Scientist: A proline sits on a helix at this site, right beside a loop cysteine. The target is peptidyl-prolyl cis-trans isomerase C from Escherichia coli: AKTAAALHILVKEEKLALDLLEQIKNGADFGKLAKKHSICPSGKRGGDLGEFRQGQMVPAFDKVVFSCPVLEPTGPLHTQFGYHIIKVLYRN

The starting design is a 91-residue minibinder: SLKVSEELVQEAIDGLKKNGPLFEDHIAMLMDEHDLQVEDVKELLRLVREYVEENKERDPIFREQAKIYDHYEYDILVYAEEKEKEKAENQ

A model of the two together, with the target as the first chain:
């Protein structure tokens, strides 16, 4: 069975998402940026979504999480909640 | 007295099914939109749990979500309590 664990940042503005993604790609700490900028509950824990199974999400989100390079920040993905940055920590 | 309508519960149920781990984001959005207090969030999450448990036999998505619902509930309630403390401290 396929599972993944990931970190997540949600922001309202695309410009901020792109800026944060660039900072992370240049070595900024994902967890610190999540605590500072993310507007979702996981932000207070550095964006930690815990572990989840493939197939339990909308297809676009699920596809990104289970296809992107592990440990490489990915995004922004636009949803009704705003703009998401994802960093998959591992997949099993 | 609680700010939890049937329409709000249905929206949260739809969000659980549609959003998976982003359910927490959806609830945070609803808390802001409806000015929900911790007790409102507790009732909302209880009612969503009831729906999930009633429907998990028929719906594989809810069957899977039922297995991890305690995780969502814990994270969301911690968030809600912290947000309420922040409001009190800013007074």

Colleague: Each design is compared with the parent sequence, meaning the best one so far. All structures and effects come from comparing computed models, and none is measured.

Scientist: Any binding penalty from Glu24→Tyr, in the binder's second helix?

Colleague: None predicted, and no bonus either. The binder can't be placed reliably on the target with either the acid or the aromatic ring, so the start remains the parent sequence.

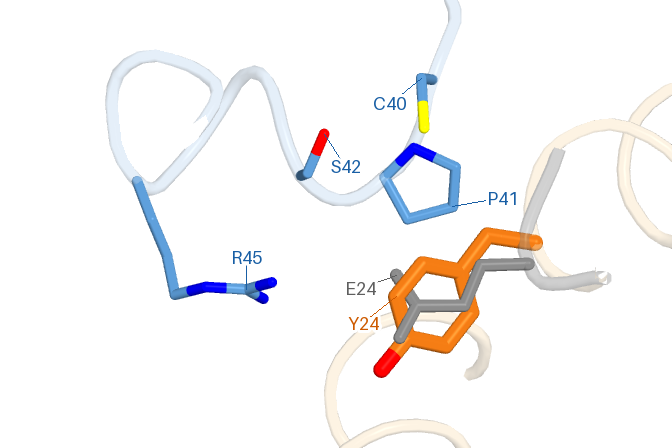
Glu24→Tyr, with the old side chain gray, the new one orange, and target residues Cys40, Pro41, Ser42 and Arg45 blue. In every panel, a dashed line is a polar contact in that particular model; the discussion ignores those that don't recur across predictions.

Scientist: Would it bind better or worse after Glu82→Ile, in the fourth helix?

Colleague: Neither, it's expected to do just as poorly. Trading a charge for a branched hydrocarbon leaves the docking uncertain, and the change is dropped.

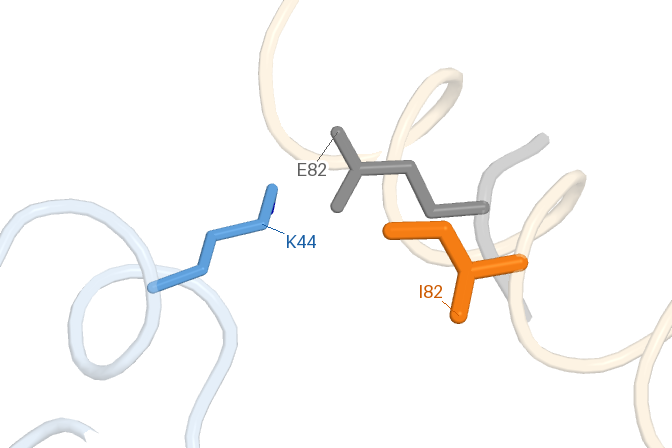
Glu82→Ile, shown with target Lys44.

Scientist: What's Pro21→Leu, in the second helix, likely to do to binding?

Colleague: Likely nothing. Leucine removes proline's backbone constraint, but there's still no trustworthy arrangement from which to read contacts. Pro21 stays, though a tie between such poor designs says little about what the position prefers.

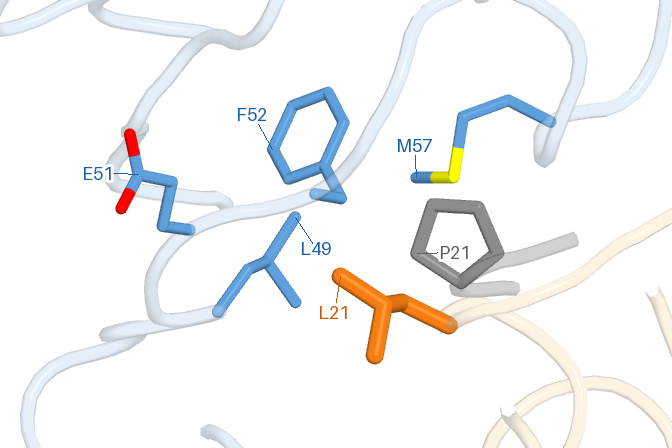
Pro21→Leu, shown with target Leu49, Glu51, Phe52 and Met57.

Scientist: Could Asp25→Ala/His71→Gln give the binder a tighter hold?

Colleague: Yes, a far tighter predicted hold, and the binder now has a defined position. Ala25, in its second helix, nestles against target Cys40 and Phe81, while Gln71, in its fourth, lies against target Arg45. A methyl group plausibly suits that sulfur and aromatic ring better than aspartate, whose charge is costly to bury. The changes come together, though, so neither can take the credit alone. Both enter the parent sequence.

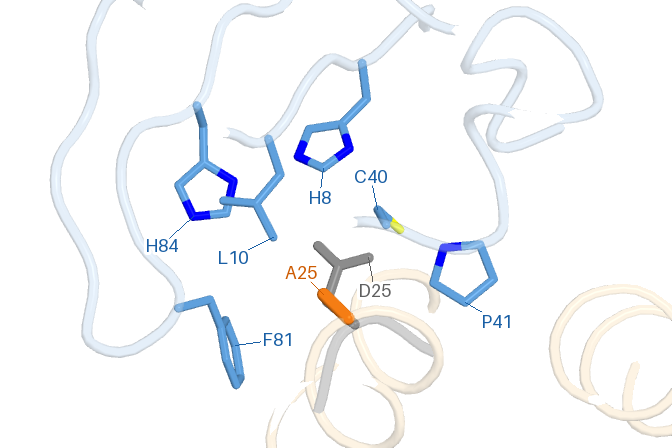
Asp25→Ala, shown with target His8, Leu10, Cys40, Pro41, Phe81 and His84.

Scientist: If you tried Glu64→Asp in the fourth helix, what would you anticipate?

Colleague: Essentially the same predicted binding. The shorter acid keeps the salt bridge to target Arg53 and also rests against it, while binder Lys18 picks up contact with target Val58. With no clear gain, Glu64 stays.

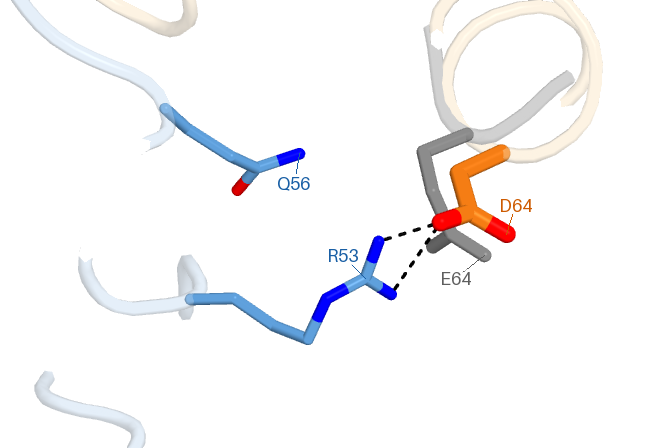
Glu64→Asp, shown with target Arg53 and Gln56.

Scientist: Any penalty from Asp32→Glu/Gln37→Thr?

Colleague: None in the predictions, nor any bonus. Binder position 32 is in the second helix and 37 is in a loop, and neither consistently touches the target, before or after. Binder Asp75 gains contact with target Pro41, but the pair isn't carried forward.

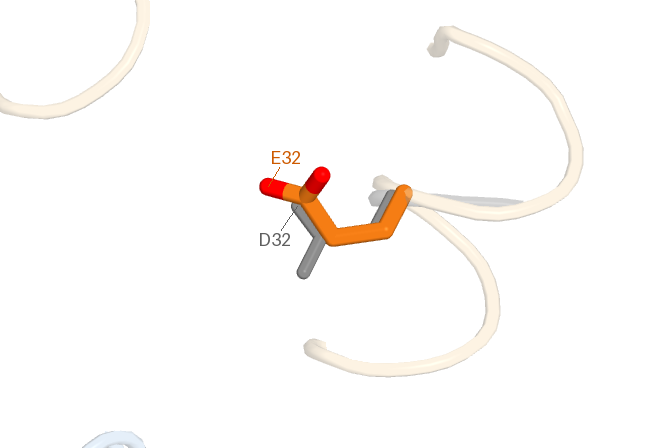
Asp32→Glu, with no target residue near enough to draw.

Scientist: Would binding be better or worse after Tyr79→Glu, in the fourth helix?

Colleague: Neither, it's predicted to be similar. Tyrosine lies against target Ile39 and Pro41 and hydrogen-bonds to the Ile39 backbone. Glutamate keeps Pro41, gives up Ile39 and forms a salt bridge with target Lys44. That lysine also trades its packing with binder Glu82 for Val78, and binder Glu24 and Asp75 gain contacts. Gains and losses may simply cancel, and Tyr79 stays.

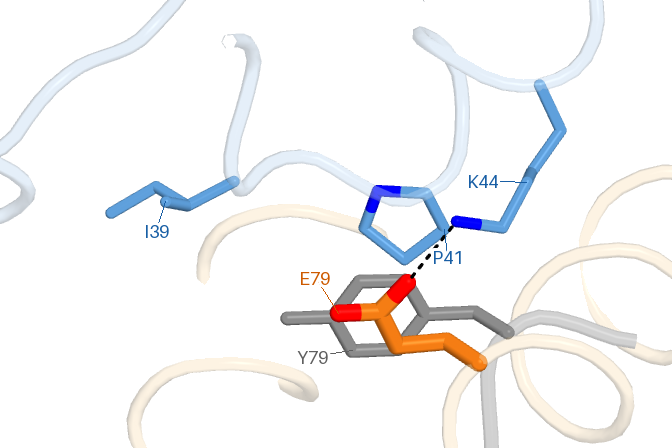
Tyr79→Glu, shown with target Ile39, Pro41 and Lys44.

Scientist: What's Tyr79→Trp likely to do?

Colleague: Likely nothing to modelled binding. The larger ring covers target Pro41 and Lys44 but loses Ile39, and binder Glu82 no longer leans on that lysine. All three side chains tried here touch Pro41, which may be why the position is tolerant. The parent sequence keeps tyrosine.

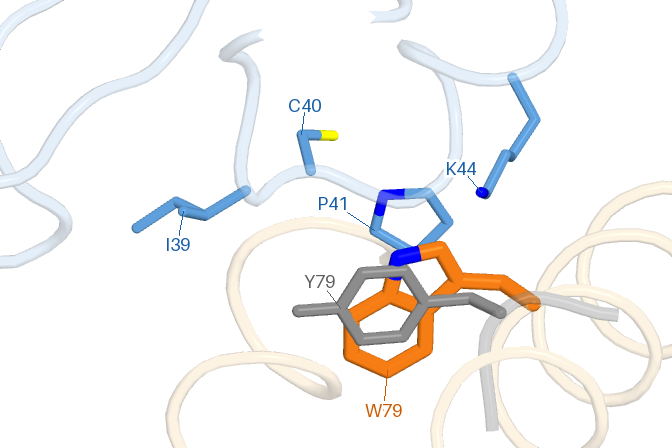
Tyr79→Trp, shown with target Ile39, Cys40, Pro41 and Lys44.

Scientist: Could Ile68→Arg, also in the fourth helix, tighten the hold?

Colleague: Yes, the computed hold is much tighter. Isoleucine makes no lasting contact, whereas arginine hydrogen-bonds to Gln56 in a target loop, and binder Asp75 settles against target Pro41. My inference is that a long hydrogen-bond donor reaches polar groups that a short, greasy side chain can't use. Arg68 joins the parent sequence.

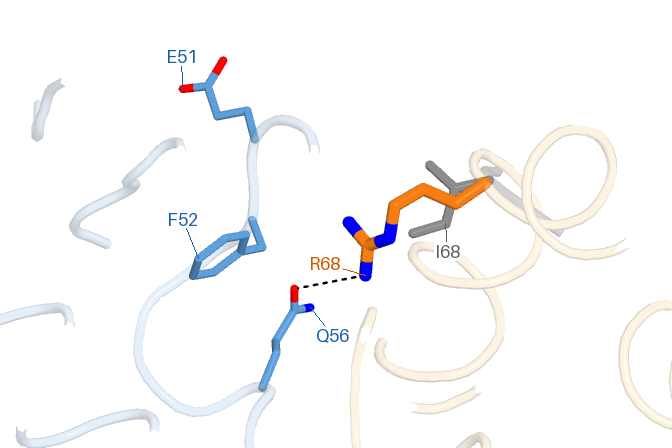
Ile68→Arg, shown with target Glu51, Phe52 and Gln56.

Scientist: What outcome would you anticipate from Phe62→Leu, in the same helix?

Colleague: Essentially no difference in predicted binding. Neither the ring nor the smaller hydrophobic side chain engages the target in a sustained way, and Phe62 is retained.

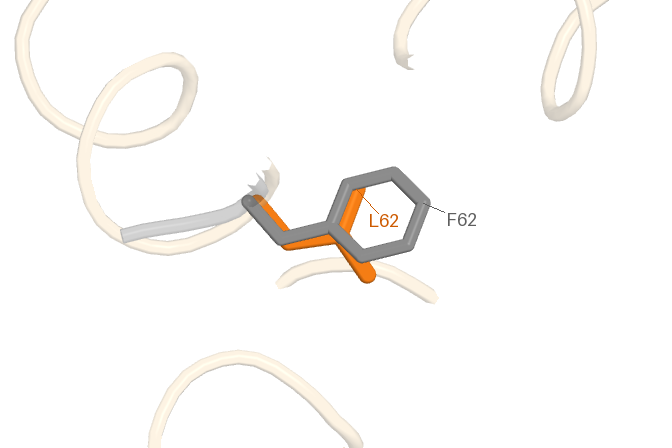
Phe62→Leu, with no target residue close enough to show.

Scientist: Any binding penalty from Tyr74→Glu, further along that helix?

Colleague: None; it's a predicted bonus. The contacts don't explain it, since neither residue has a regular partner on the target. Extra negative charge might suit a site bearing lysine and arginines, but that's conjecture. Glu74 goes into the parent sequence.

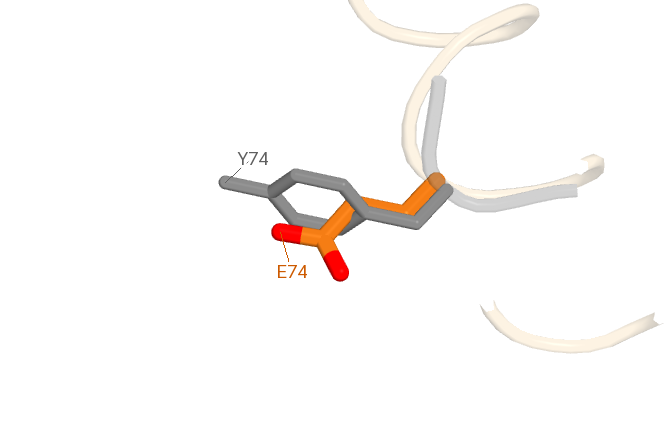
Tyr74→Glu, with no target residue within drawing range.

Scientist: Would the binder bind better or worse after Glu64→Gln?

Colleague: Neither, it's expected to be similar. In the current parent sequence, Glu64 has a salt bridge to target Arg53 and a hydrogen bond to Gln56. Neutral glutamine keeps the hydrogen bond and still touches Arg53, so the charge pairing seems dispensable. Meanwhile, binder Arg68 swaps its bond to target Gln56 for one to the Leu49 backbone. The change isn't kept.

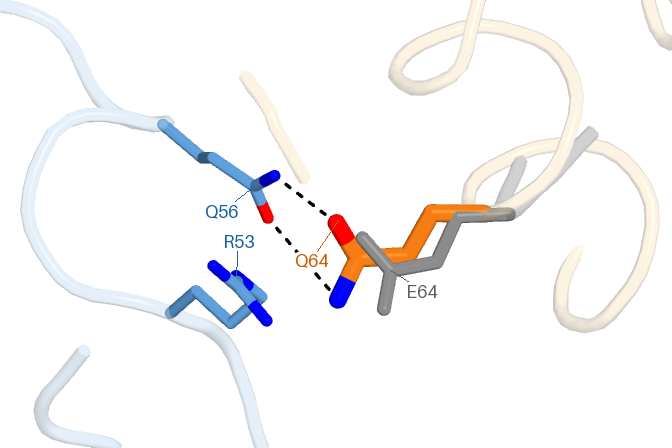
Glu64→Gln, shown with target Arg53 and Gln56.

Scientist: And what's Glu64→Tyr likely to do?

Colleague: Likely nothing, by the predictions. Tyrosine leaves target Arg53 and Gln56, hydrogen-bonding instead to the Glu51 backbone and resting against Phe52. Binder Arg68 gives up target Glu51 and Gln56 for the Leu49 backbone. This stretch of the target apparently offers alternative partners of similar worth. Glu64 remains.

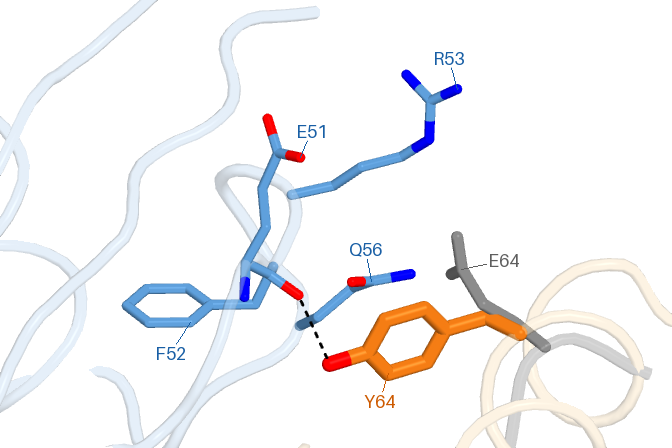
Glu64→Tyr, shown with target Glu51, Phe52, Arg53 and Gln56.

Scientist: Could Ala28→Leu, in the second helix, give a tighter hold?

Colleague: No, a looser one is predicted. Both residues touch target Pro41, but with leucine, binder Asp75 loses that proline. The hydrogen bonds from binder Glu24 to the target's Ser42 backbone and from binder Arg68 to target Gln56 also go, although binder Met29 and Tyr79 find new contacts. The extra bulk probably nudges the helices out of their fit, so Ala28 stays.

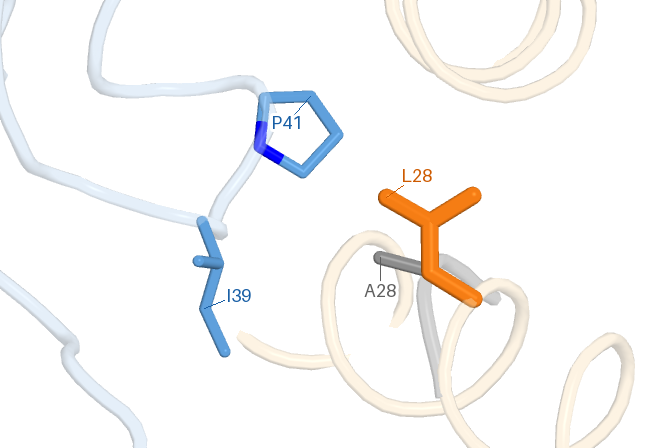
Ala28→Leu, shown with target Ile39 and Pro41.

Scientist: If you tried Asp75→Gln, in the fourth helix, what would you anticipate?

Colleague: A steep decline in predicted binding. Aspartate sits against target Pro41 and Arg45 and forms a salt bridge with the arginine. Glutamine still touches Arg45 and hydrogen-bonds to it, but loses the charge pairing and Pro41. Elsewhere, binder Gln71 leaves that arginine, binder Glu24 and Arg68 lose their bonds to target Ser42 and Gln56, and binder Lys67 approaches the like-charged target Arg53. New backbone hydrogen bonds don't appear to compensate, which suggests the short acid anchors this helix. Asp75 stays.

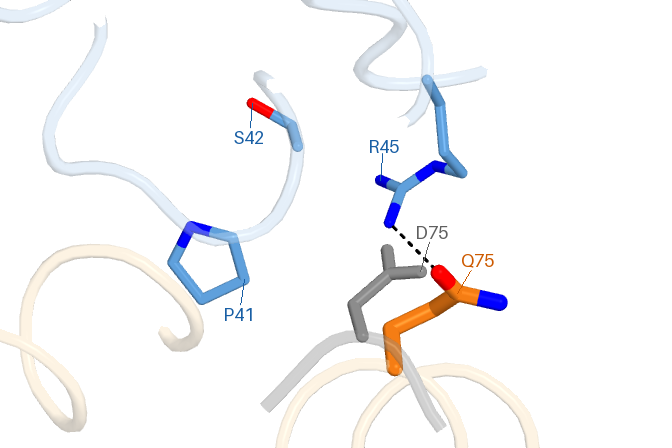
Asp75→Gln, shown with target Pro41, Ser42 and Arg45.

Scientist: Which design comes out best overall?

Colleague: The one carrying Asp25→Ala/Ile68→Arg/His71→Gln/Tyr74→Glu, which ranks far above the start and has a confidently predicted interface: SLKVSEELVQEAIDGLKKNGPLFEAHIAMLMDEHDLQVEDVKELLRLVREYVEENKERDPIFREQAKRYDQYEEDILVYAEEKEKEKAENQ

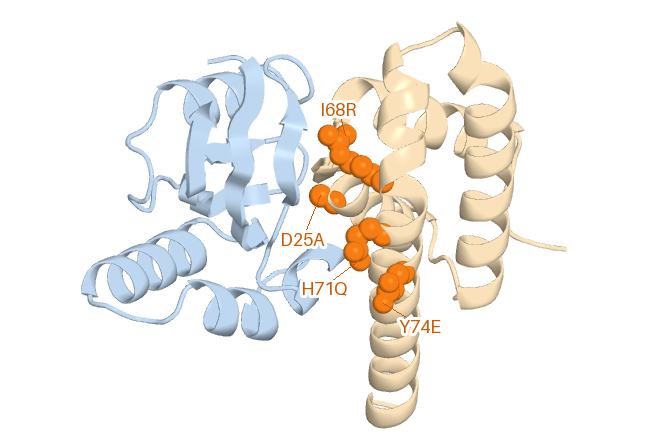
The whole final complex, with the target pale blue, the binder pale orange and side chains that differ from the start as orange spheres.

Scientist: So what does this target want from a binder?

Colleague: The predictions favor a snug, largely nonpolar face on the binder's second helix. Its Pro21 and Leu22 together cover target Leu49, Phe52, Met57, Phe61, Phe81 and His84, while binder Asn19, His26 and Met29 also gather around Phe81. Small side chains suit binder positions 25 and 28, against target Cys40 and Pro41. Avoid leucine's bulk at 28 and probably an acid at 25, although that position changes only alongside 71.

On the fourth helix, they favor polar partners: Asp75 and Gln71 against target Arg45, a long donor such as Arg68 reaching target Gln56 and the Glu51 backbone, and glutamate over tyrosine at 74, for unclear reasons. Binder positions 64 and 79 accept either acidic or aromatic side chains. Above all, the predictions argue against a short hydrophobic residue at 68 or a neutral amide in place of the acid at 75.